A tryptophan on a β-strand, with leucine, alanine and phenylalanine side chains nearby, marked the site studied here on the single-stranded DNA-binding protein of Helicobacter sp. The binder was a nanobody, and in each round a script mutated the best design so far, called the baseline. Every structure and outcome described here was computed, and none was measured.

Target sequence: MNSVHLIGNLTRDVEAKTLSSGAKVAKLSLAINRYRKGASGRTENETCFIEAECWGRTAETASTFLKRGSKVAVSGFLKQESWQDKNGNNRSKLFIFAEKIEFLSTKSNSNARAQQSNAAQELPHKPPQEILVEFVEDEIPF

Starting nanobody: QVQLVESGGGLVQPGRSLRLSCAASGYISSIILMAWYRQAPGKQRELVASIIINGETFYADSVKGRFTISRDNGKNTVYLQMNSLKPEDTAVYYCNVYDKDYWGQGTQVTVSS

The predicted pose of the binder on its target:
Amino acid sequence: MNSVHLIGNLTRDVEAKTLSSGAKVAKLSLAINRYRKGASGRTENETCFIEAECWGRTAETASTFLKRGSKVAVSGFLKQESWQDKNGNNRSKLFIFAEKIEFLSTKSNSNARAQQSNAAQELPHKPPQEILVEFVEDEIPF
Amino acid sequence: QVQLVESGGGLVQPGRSLRLSCAASGYISSIILMAWYRQAPGKQRELVASIIINGETFYADSVKGRFTISRDNGKNTVYLQMNSLKPEDTAVYYCNVYDKDYWGQGTQVTVSS
Repeated sequence: MNSVHLIGNLTRDVEAKTLSSGAKVAKLSLAINRYRKGASGRTENETCFIEAECWGRTAETASTFLKRGSKVAVSGFLKQESWQDKNGNNRSKLFIFAEKIEFLSTKSNSNARAQQSNAAQELPHKPPQEILVEFVEDEIPF
Repeated sequence: QVQLVESGGGLVQPGRSLRLSCAASGYISSIILMAWYRQAPGKQRELVASIIINGETFYADSVKGRFTISRDNGKNTVYLQMNSLKPEDTAVYYCNVYDKDYWGQGTQVTVSS
């Protein structure tokens, strides 16, 4: 069983390209927040950073509609790439192969949330997008 | 450690068909993108067709309607059904895997009367 379902925000613009094979690929850099109660009862936030790749029509749609800060739901599976570097060392990375992407940031939703921002309805899992974007540029250590 | 083996080439008359296959070995996981390229004498290598693990395909304009790419994800094998072959389809046909710059040795297709 290999299935992944995540909700997160893009930490940078979509990196997309059309390969010489004609296939389109897009890379999504995601911040995934996890909120939990600490021992004191205070809410704590843990952020995980993961890359997702989408291909074909999904890549085209993602590159067209998503930008830094966009909120998305991603469904897919974990995939590992392995290679040898120039020194002969074995290298690998894990990423999500995105089978489906759902857009959770819309013009209407963004406006409604901005108008209701003082209602604290974003506390559980939506850190300010501006803060996330700035930290991710420097490979946030967590 | 990755090996790509093309097969199915040969000499055929115009209007006939060939089916190429390429088996990839040495992979632990499924290959996302597989493709066929070709190179005629004195020309640059060009795309023929590609297929993504989800079944989406792309074809060069010169082969649309005549060639069909398919794959068997369980075997990491890609196929090219070539119908209505023309003399201009004469080339060495190469299998390629995007994730790494892996190429097969190629298989010769010659279309001549």

Residues were numbered sequentially along each chain, without an antibody numbering scheme.

Round one tested Ile31Val in the nanobody's CDR1, where the isoleucine had no steady contact with the target. With the mutation installed, the binder was predicted to be about equivalent, and the baseline stayed. Valine made no steady contact either, which probably explained the indifference, although the binder's Tyr27 newly rested on the target's Ser82 and Trp83.

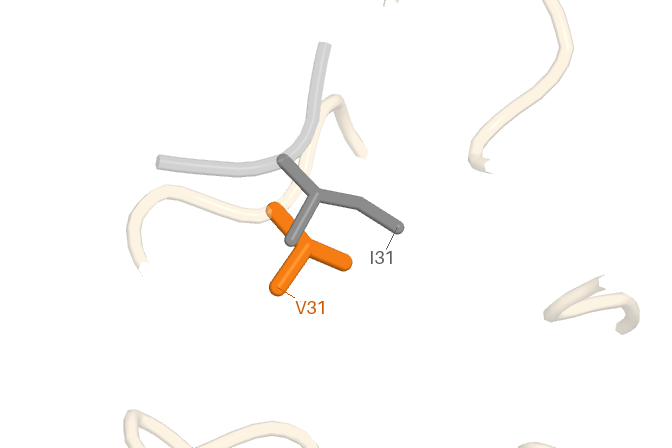
Ile31Val, with the old side chain in gray and the new one in orange; target residues, blue in these close-ups, were too distant to be drawn here. Throughout, dashed lines are the polar contacts of just the one model drawn; the text follows the consensus of the predictions, so the two can differ.

Round two paired Asn54Tyr in CDR2 with Tyr98Arg in CDR3. Asn54 only grazed the target's tryptophan, Trp55, while Tyr98 lay against it and the target's Leu19. The predicted effect on binding was strongly unfavorable. Tyr54 found no steady partner, and Arg98 formed salt bridges with the target's Glu53 and Glu81 while still touching Trp55. However, the pose shifted, and the binder's Ser29 and Glu56 lost their hydrogen bonds. The new charge pairs apparently did not make up for the rearrangement, though neither mutation could be blamed alone.

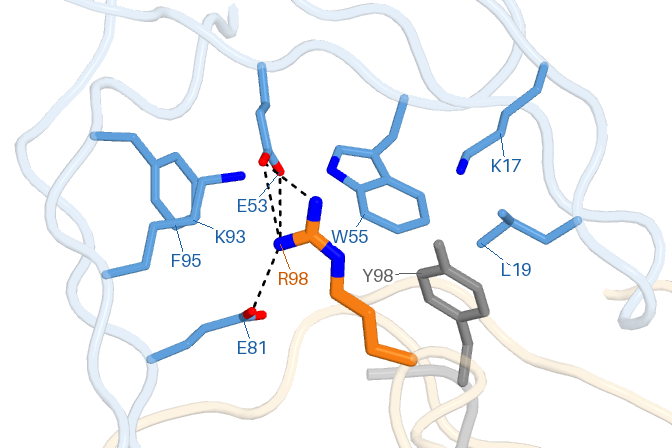
Tyr98Arg among the target's Leu19, Glu53, Trp55 and Glu81.

Round three combined Ser50Asn and Ile52Leu in CDR2. Ser50 sat against the target's Ser21 and hydrogen-bonded to its backbone, and Ile52 packed against the target's Ala23 and Trp55. The pair was predicted to reduce affinity sharply. No reliable pose emerged, so there were no new contacts to inspect. Either a larger polar group or a differently branched hydrophobic one might have spoiled a close fit.

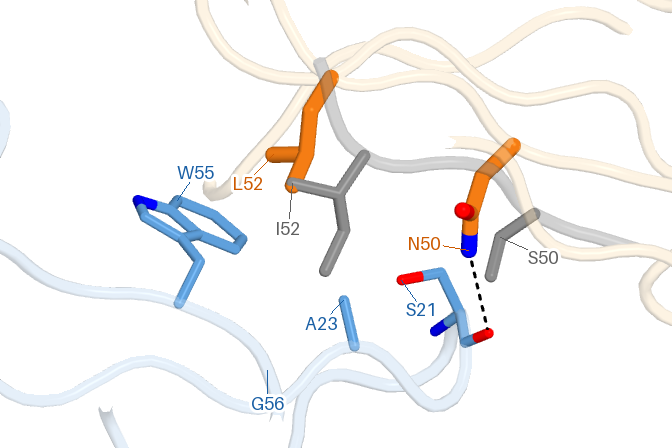
Ser50Asn and Ile52Leu beside the target's Ser21, Ala23 and Trp55.

Round four tried Glu56Asn in CDR2. The glutamate leaned on the target's Gly56 and hydrogen-bonded to the backbone of Arg57, a helical residue. In the model, the variant's engagement with the target faded badly, and it could not be placed with confidence. Asparagine, shorter and uncharged, may have been unable to keep that backbone bond.

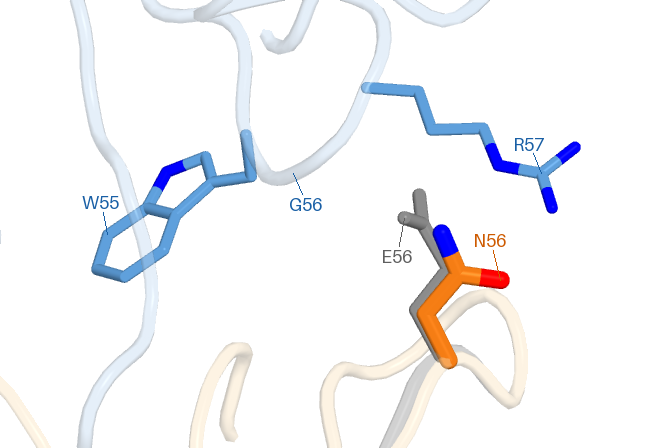
Glu56Asn, laid onto the earlier design's pose, near the target's Trp55, Gly56 and Arg57.

Round five made Tyr98Val and Asp99Asn in CDR3. Tyr98 covered the target's Leu19 and Trp55, and Asp99 sat near the like charge of the target's Glu81. Predicted binding deteriorated. Val98 had no steady contact, while Asn99 touched the target's Ile140. Losing the aromatic ring plausibly cost more than removing the repulsion gained, but the two effects were not separated.

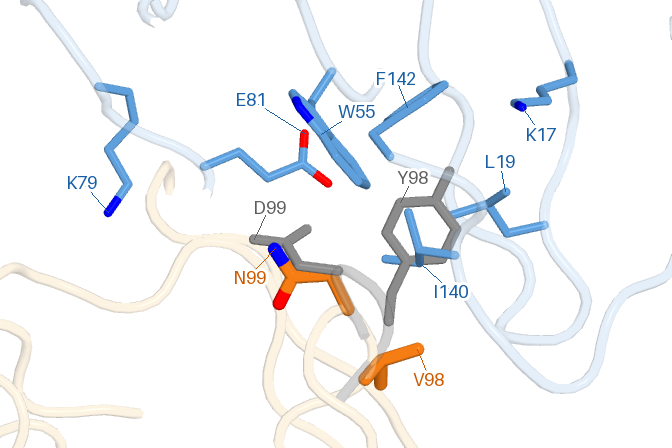
Tyr98Val and Asp99Asn with the target's Leu19, Trp55, Glu81 and Ile140.

Round six introduced Ala35Tyr in CDR1, where the alanine had no steady target contact. With tyrosine installed, the design was expected to be a far inferior binder. The ring reached the target's Ser21, but the binder's Tyr37 lost its hydrogen bond to Ser20, Ser50 lost its bond to the Ser21 backbone, and Leu33 left Ala23. The added bulk seemed to push this target loop away from its partners.

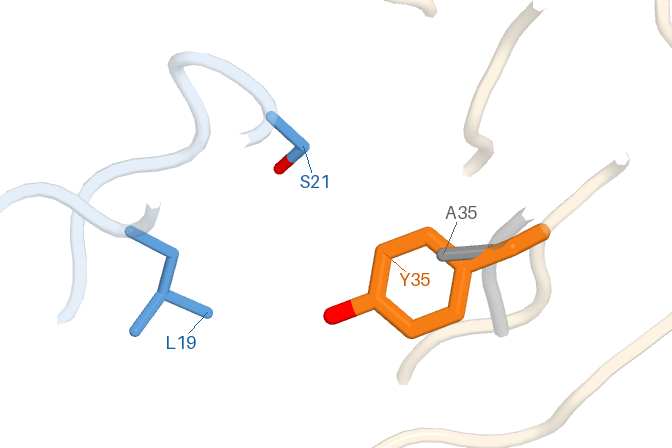
Ala35Tyr next to the target's Leu19 and Ser21.

Round seven tested Glu56Val, again replacing the glutamate that met the target's Gly56 and the Arg57 backbone. The computed effect on binding was highly unfavorable, and no dependable pose was found. A valine side chain cannot form hydrogen bonds, so this result, like the asparagine one, suggested a need for a long polar side chain.

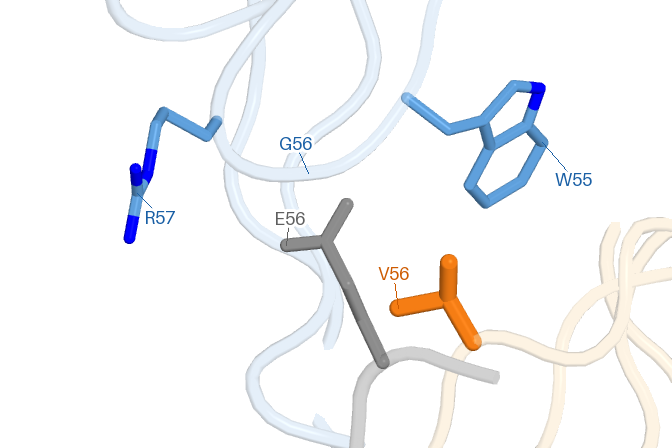
Glu56Val beside the target's Trp55, Gly56 and Arg57.

Round eight made Ser50Gln, at the serine bonded to the backbone of the target's Ser21. The prediction was a large drop in affinity. The placement of the nanobody became uncertain, as it had with the pair containing Ser50Asn. Both amides can form hydrogen bonds, so the likelier problem was too little room.

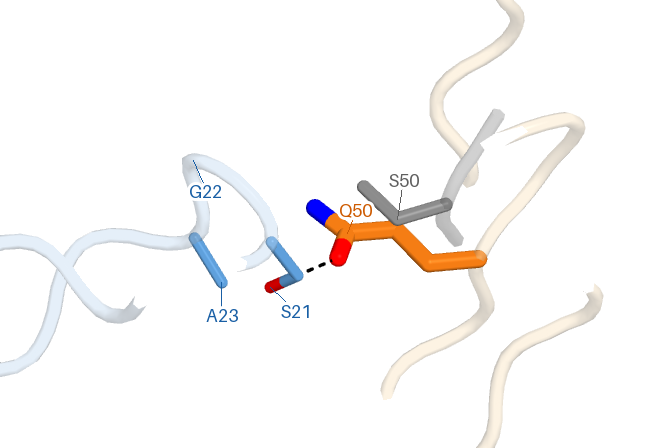
Ser50Gln facing the target's Ser21, Gly22 and Ala23.

Round nine tried Ile53Leu in CDR2, where the isoleucine rested on the target's Phe97. The variant's modelled engagement with the target intensified, and it became the baseline. Leucine kept Phe97 and also reached the target's Phe77. It branches one carbon farther from the backbone than isoleucine, which probably let it lie across both rings.

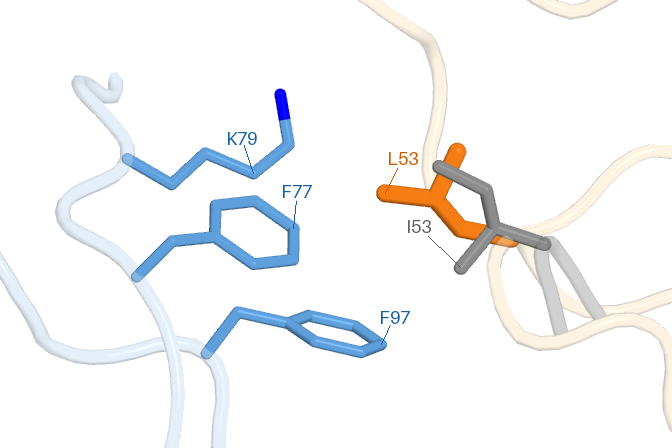
Ile53Leu with the target's Phe77, Lys79 and Phe97.

Round ten put Leu33Tyr into CDR1 of this baseline. The leucine packed against the target's Ala23 and Trp55. Binding was predicted to deteriorate greatly. Tyrosine kept both contacts, added the target's Leu19 and hydrogen-bonded to Ser21. Yet the binder's Ser50, Ile52 and Phe58 lost contacts with Ser21, Ala23 and Gly22, respectively. The large ring appeared to gain its own contacts by displacing its neighbors.

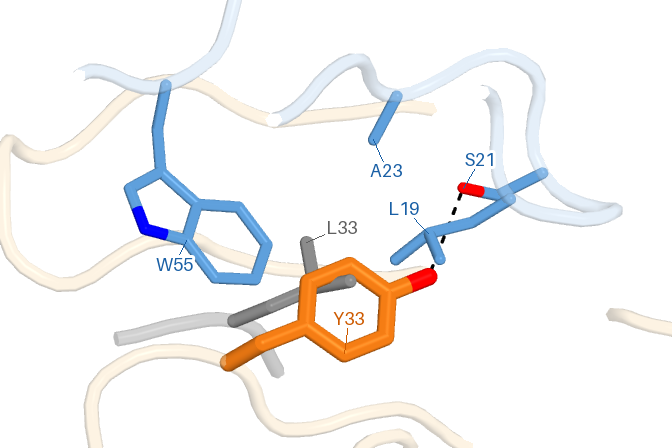
Leu33Tyr among the target's Leu19, Ser21, Ala23 and Trp55.

Round eleven tested Leu33Ile, at the same leucine touching the target's Ala23 and Trp55. With isoleucine installed, the design was predicted to be an inferior binder. The new side chain held Trp55 but lost Ala23. Since the two residues are isomers, shape was the probable cause.

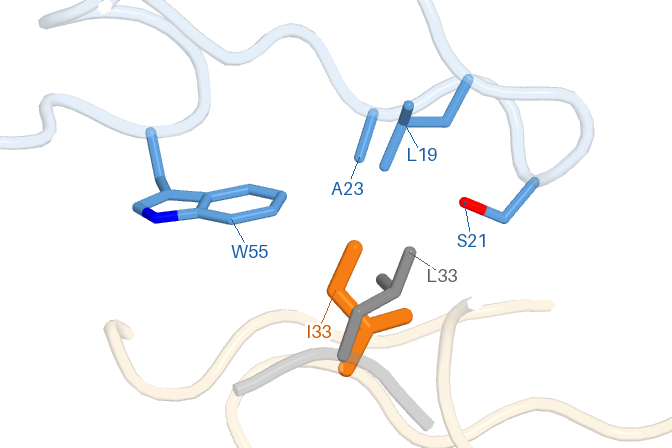
Leu33Ile near the target's Ala23 and Trp55.

Round twelve applied Glu56Asn to the baseline carrying Leu53. Here the glutamate packed against the target's Gly56 and Arg57 and bonded to the Arg57 backbone. The predicted effect was again strongly unfavorable. This time a pose was available: Asn56 had no steady contact, and the binder's Phe58 lost the target's Ala23. This supported the idea that asparagine fell short of the helix.

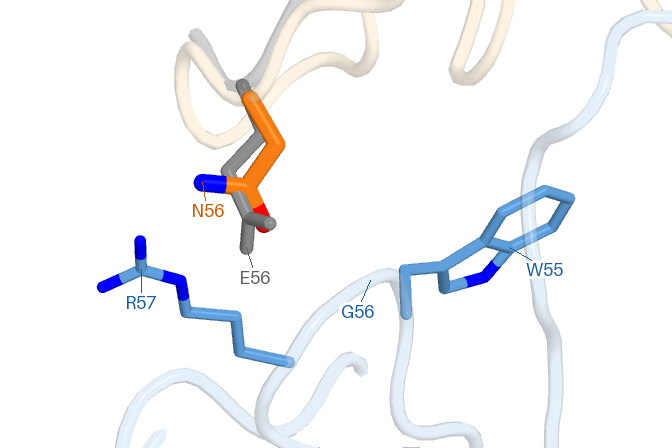
Glu56Asn with the target's Trp55, Gly56 and Arg57.

Round thirteen joined Leu33Gln with Asn54Ser. Leu33 touched the target's Ala23 and Trp55, while Asn54 merely brushed Trp55 and Phe97. The combination was computed to reduce affinity. Gln33 stayed on Trp55 and hydrogen-bonded to the target's Ser21, but both it and the binder's Ile52 lost Ala23, and Ser54 made no steady contact. A polar group may have suited this hydrophobic spot poorly, although a contribution from Ser54 could not be excluded.

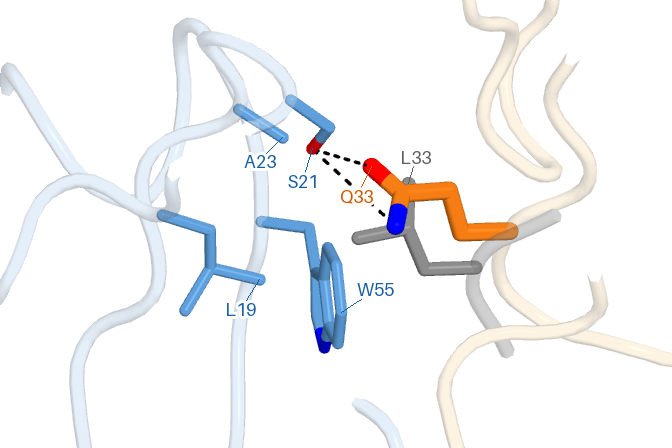
Leu33Gln beside the target's Ser21, Ala23 and Trp55.

Round fourteen combined Asp99Pro and Lys100Arg in CDR3. In the current baseline, neither old residue had a steady target contact. Predicted engagement with the target strengthened, and both mutations were carried forward. Pro99 packed against the target's Glu81, while Arg100 formed a salt bridge with it and lay on Trp83. The binder's Tyr27 gained the target's Ser82, Trp83 and Asn90, whereas Ser29, Ser30 and Ile32 let go of Lys79. Proline removed a negative charge and may have stiffened the loop, and arginine's flat, charged end suits both a carboxylate and an aromatic ring. The credit belonged to the pair.

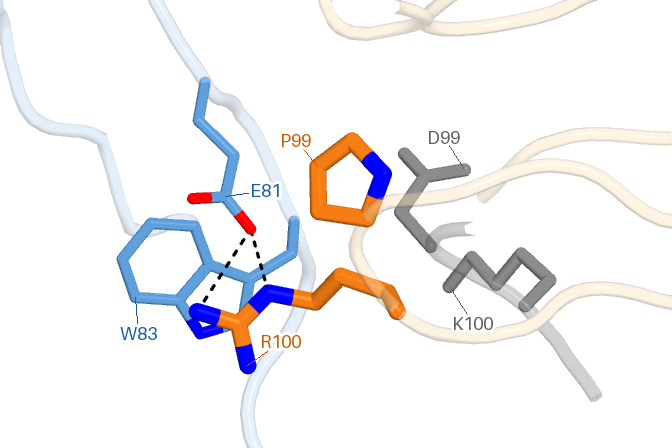
Asp99Pro and Lys100Arg with the target's Glu81 and Trp83.

Round fifteen tried Leu33Val, with the leucine now resting on the target's Ser21 and Trp55. Binding was predicted to improve, and the variant became the baseline. Valine touched Trp55 and restored the contact with Ala23, though the binder's Ile32 lost the target's Phe97. Isoleucine shares valine's branching and had fared worse on the previous baseline, so smaller size was the more plausible advantage.

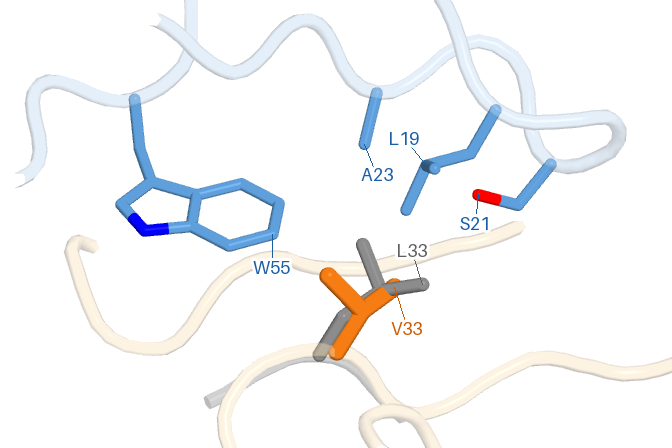
Leu33Val among the target's Leu19, Ser21, Ala23 and Trp55.

Round sixteen made Ala35Leu, where the alanine lightly touched the target's Ser21. With leucine installed, the model indicated a much poorer binder. Leucine also did no more than graze Ser21, while the binder's Tyr37 lost its bond to Ser20, Val33 lost Ala23 and Tyr27 lost Trp83. As with tyrosine, extra bulk here seemed to disturb the surrounding contacts.

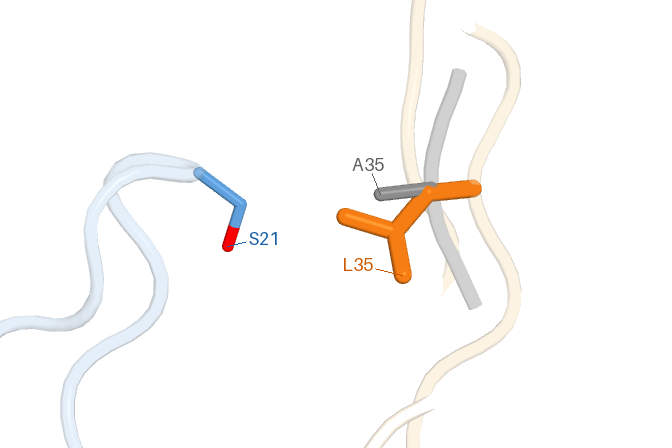
Ala35Leu next to the target's Ser21.

Round seventeen tested Ile52Trp, at the isoleucine lying against the target's Ala23 and Trp55. The predicted effect on binding was severely unfavorable, and no trustworthy pose was obtained. The indole ring was probably too large for the space that isoleucine filled.

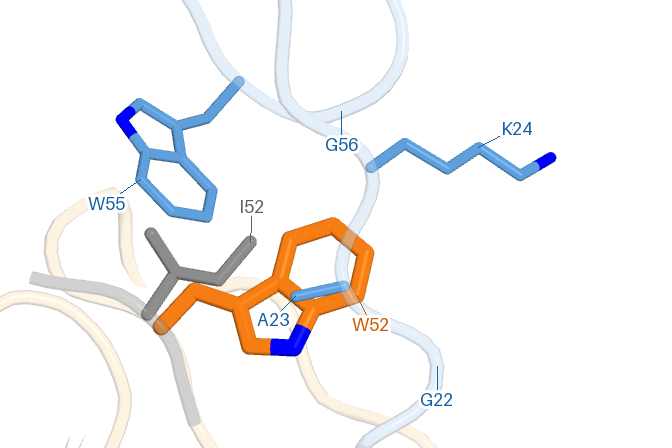
Ile52Trp near the target's Gly22, Ala23 and Trp55.

The best design overall was the baseline from round fifteen, carrying Leu33Val, Ile53Leu, Asp99Pro and Lys100Arg. It was predicted to bind far better than the starting nanobody, and its interface was modelled with confidence.

Final nanobody: QVQLVESGGGLVQPGRSLRLSCAASGYISSIIVMAWYRQAPGKQRELVASIILNGETFYADSVKGRFTISRDNGKNTVYLQMNSLKPEDTAVYYCNVYPRDYWGQGTQVTVSS

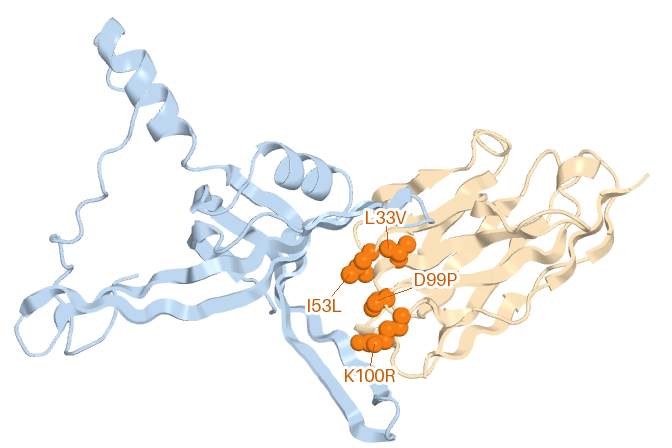
The whole final complex, with the target in pale blue, the binder in pale orange and the side chains that differ from the start as orange spheres.

The predictions favored a close hydrophobic fit around the target's Trp55, supplied by the binder's Ile32, Val33, Ile52 and Tyr98. Position 33 did best with a small aliphatic side chain that also met the target's Ala23. Isoleucine was retained at 52 and the aromatic ring at 98, although the latter was only replaced alongside other mutations. Leucine was preferred at 53, where it ended against the target's Lys79 and Phe97.

Around this core, the models favored small residues facing the target's Ser20–Ser21 loop: Ala35 and Ser50 in the binder, with Tyr37 and Ser50 providing hydrogen bonds. They also favored the binder's Glu56 for reaching the Arg57 backbone, and Pro99 with Arg100 against the target's Glu81 and Trp83, with the binder's Tyr27 alongside. They argued against added bulk at binder positions 33, 35, 50 and 52, against shortening the side chain at 56, and against any new contact that came at the expense of the existing hold on the target's Ser20 to Ala23.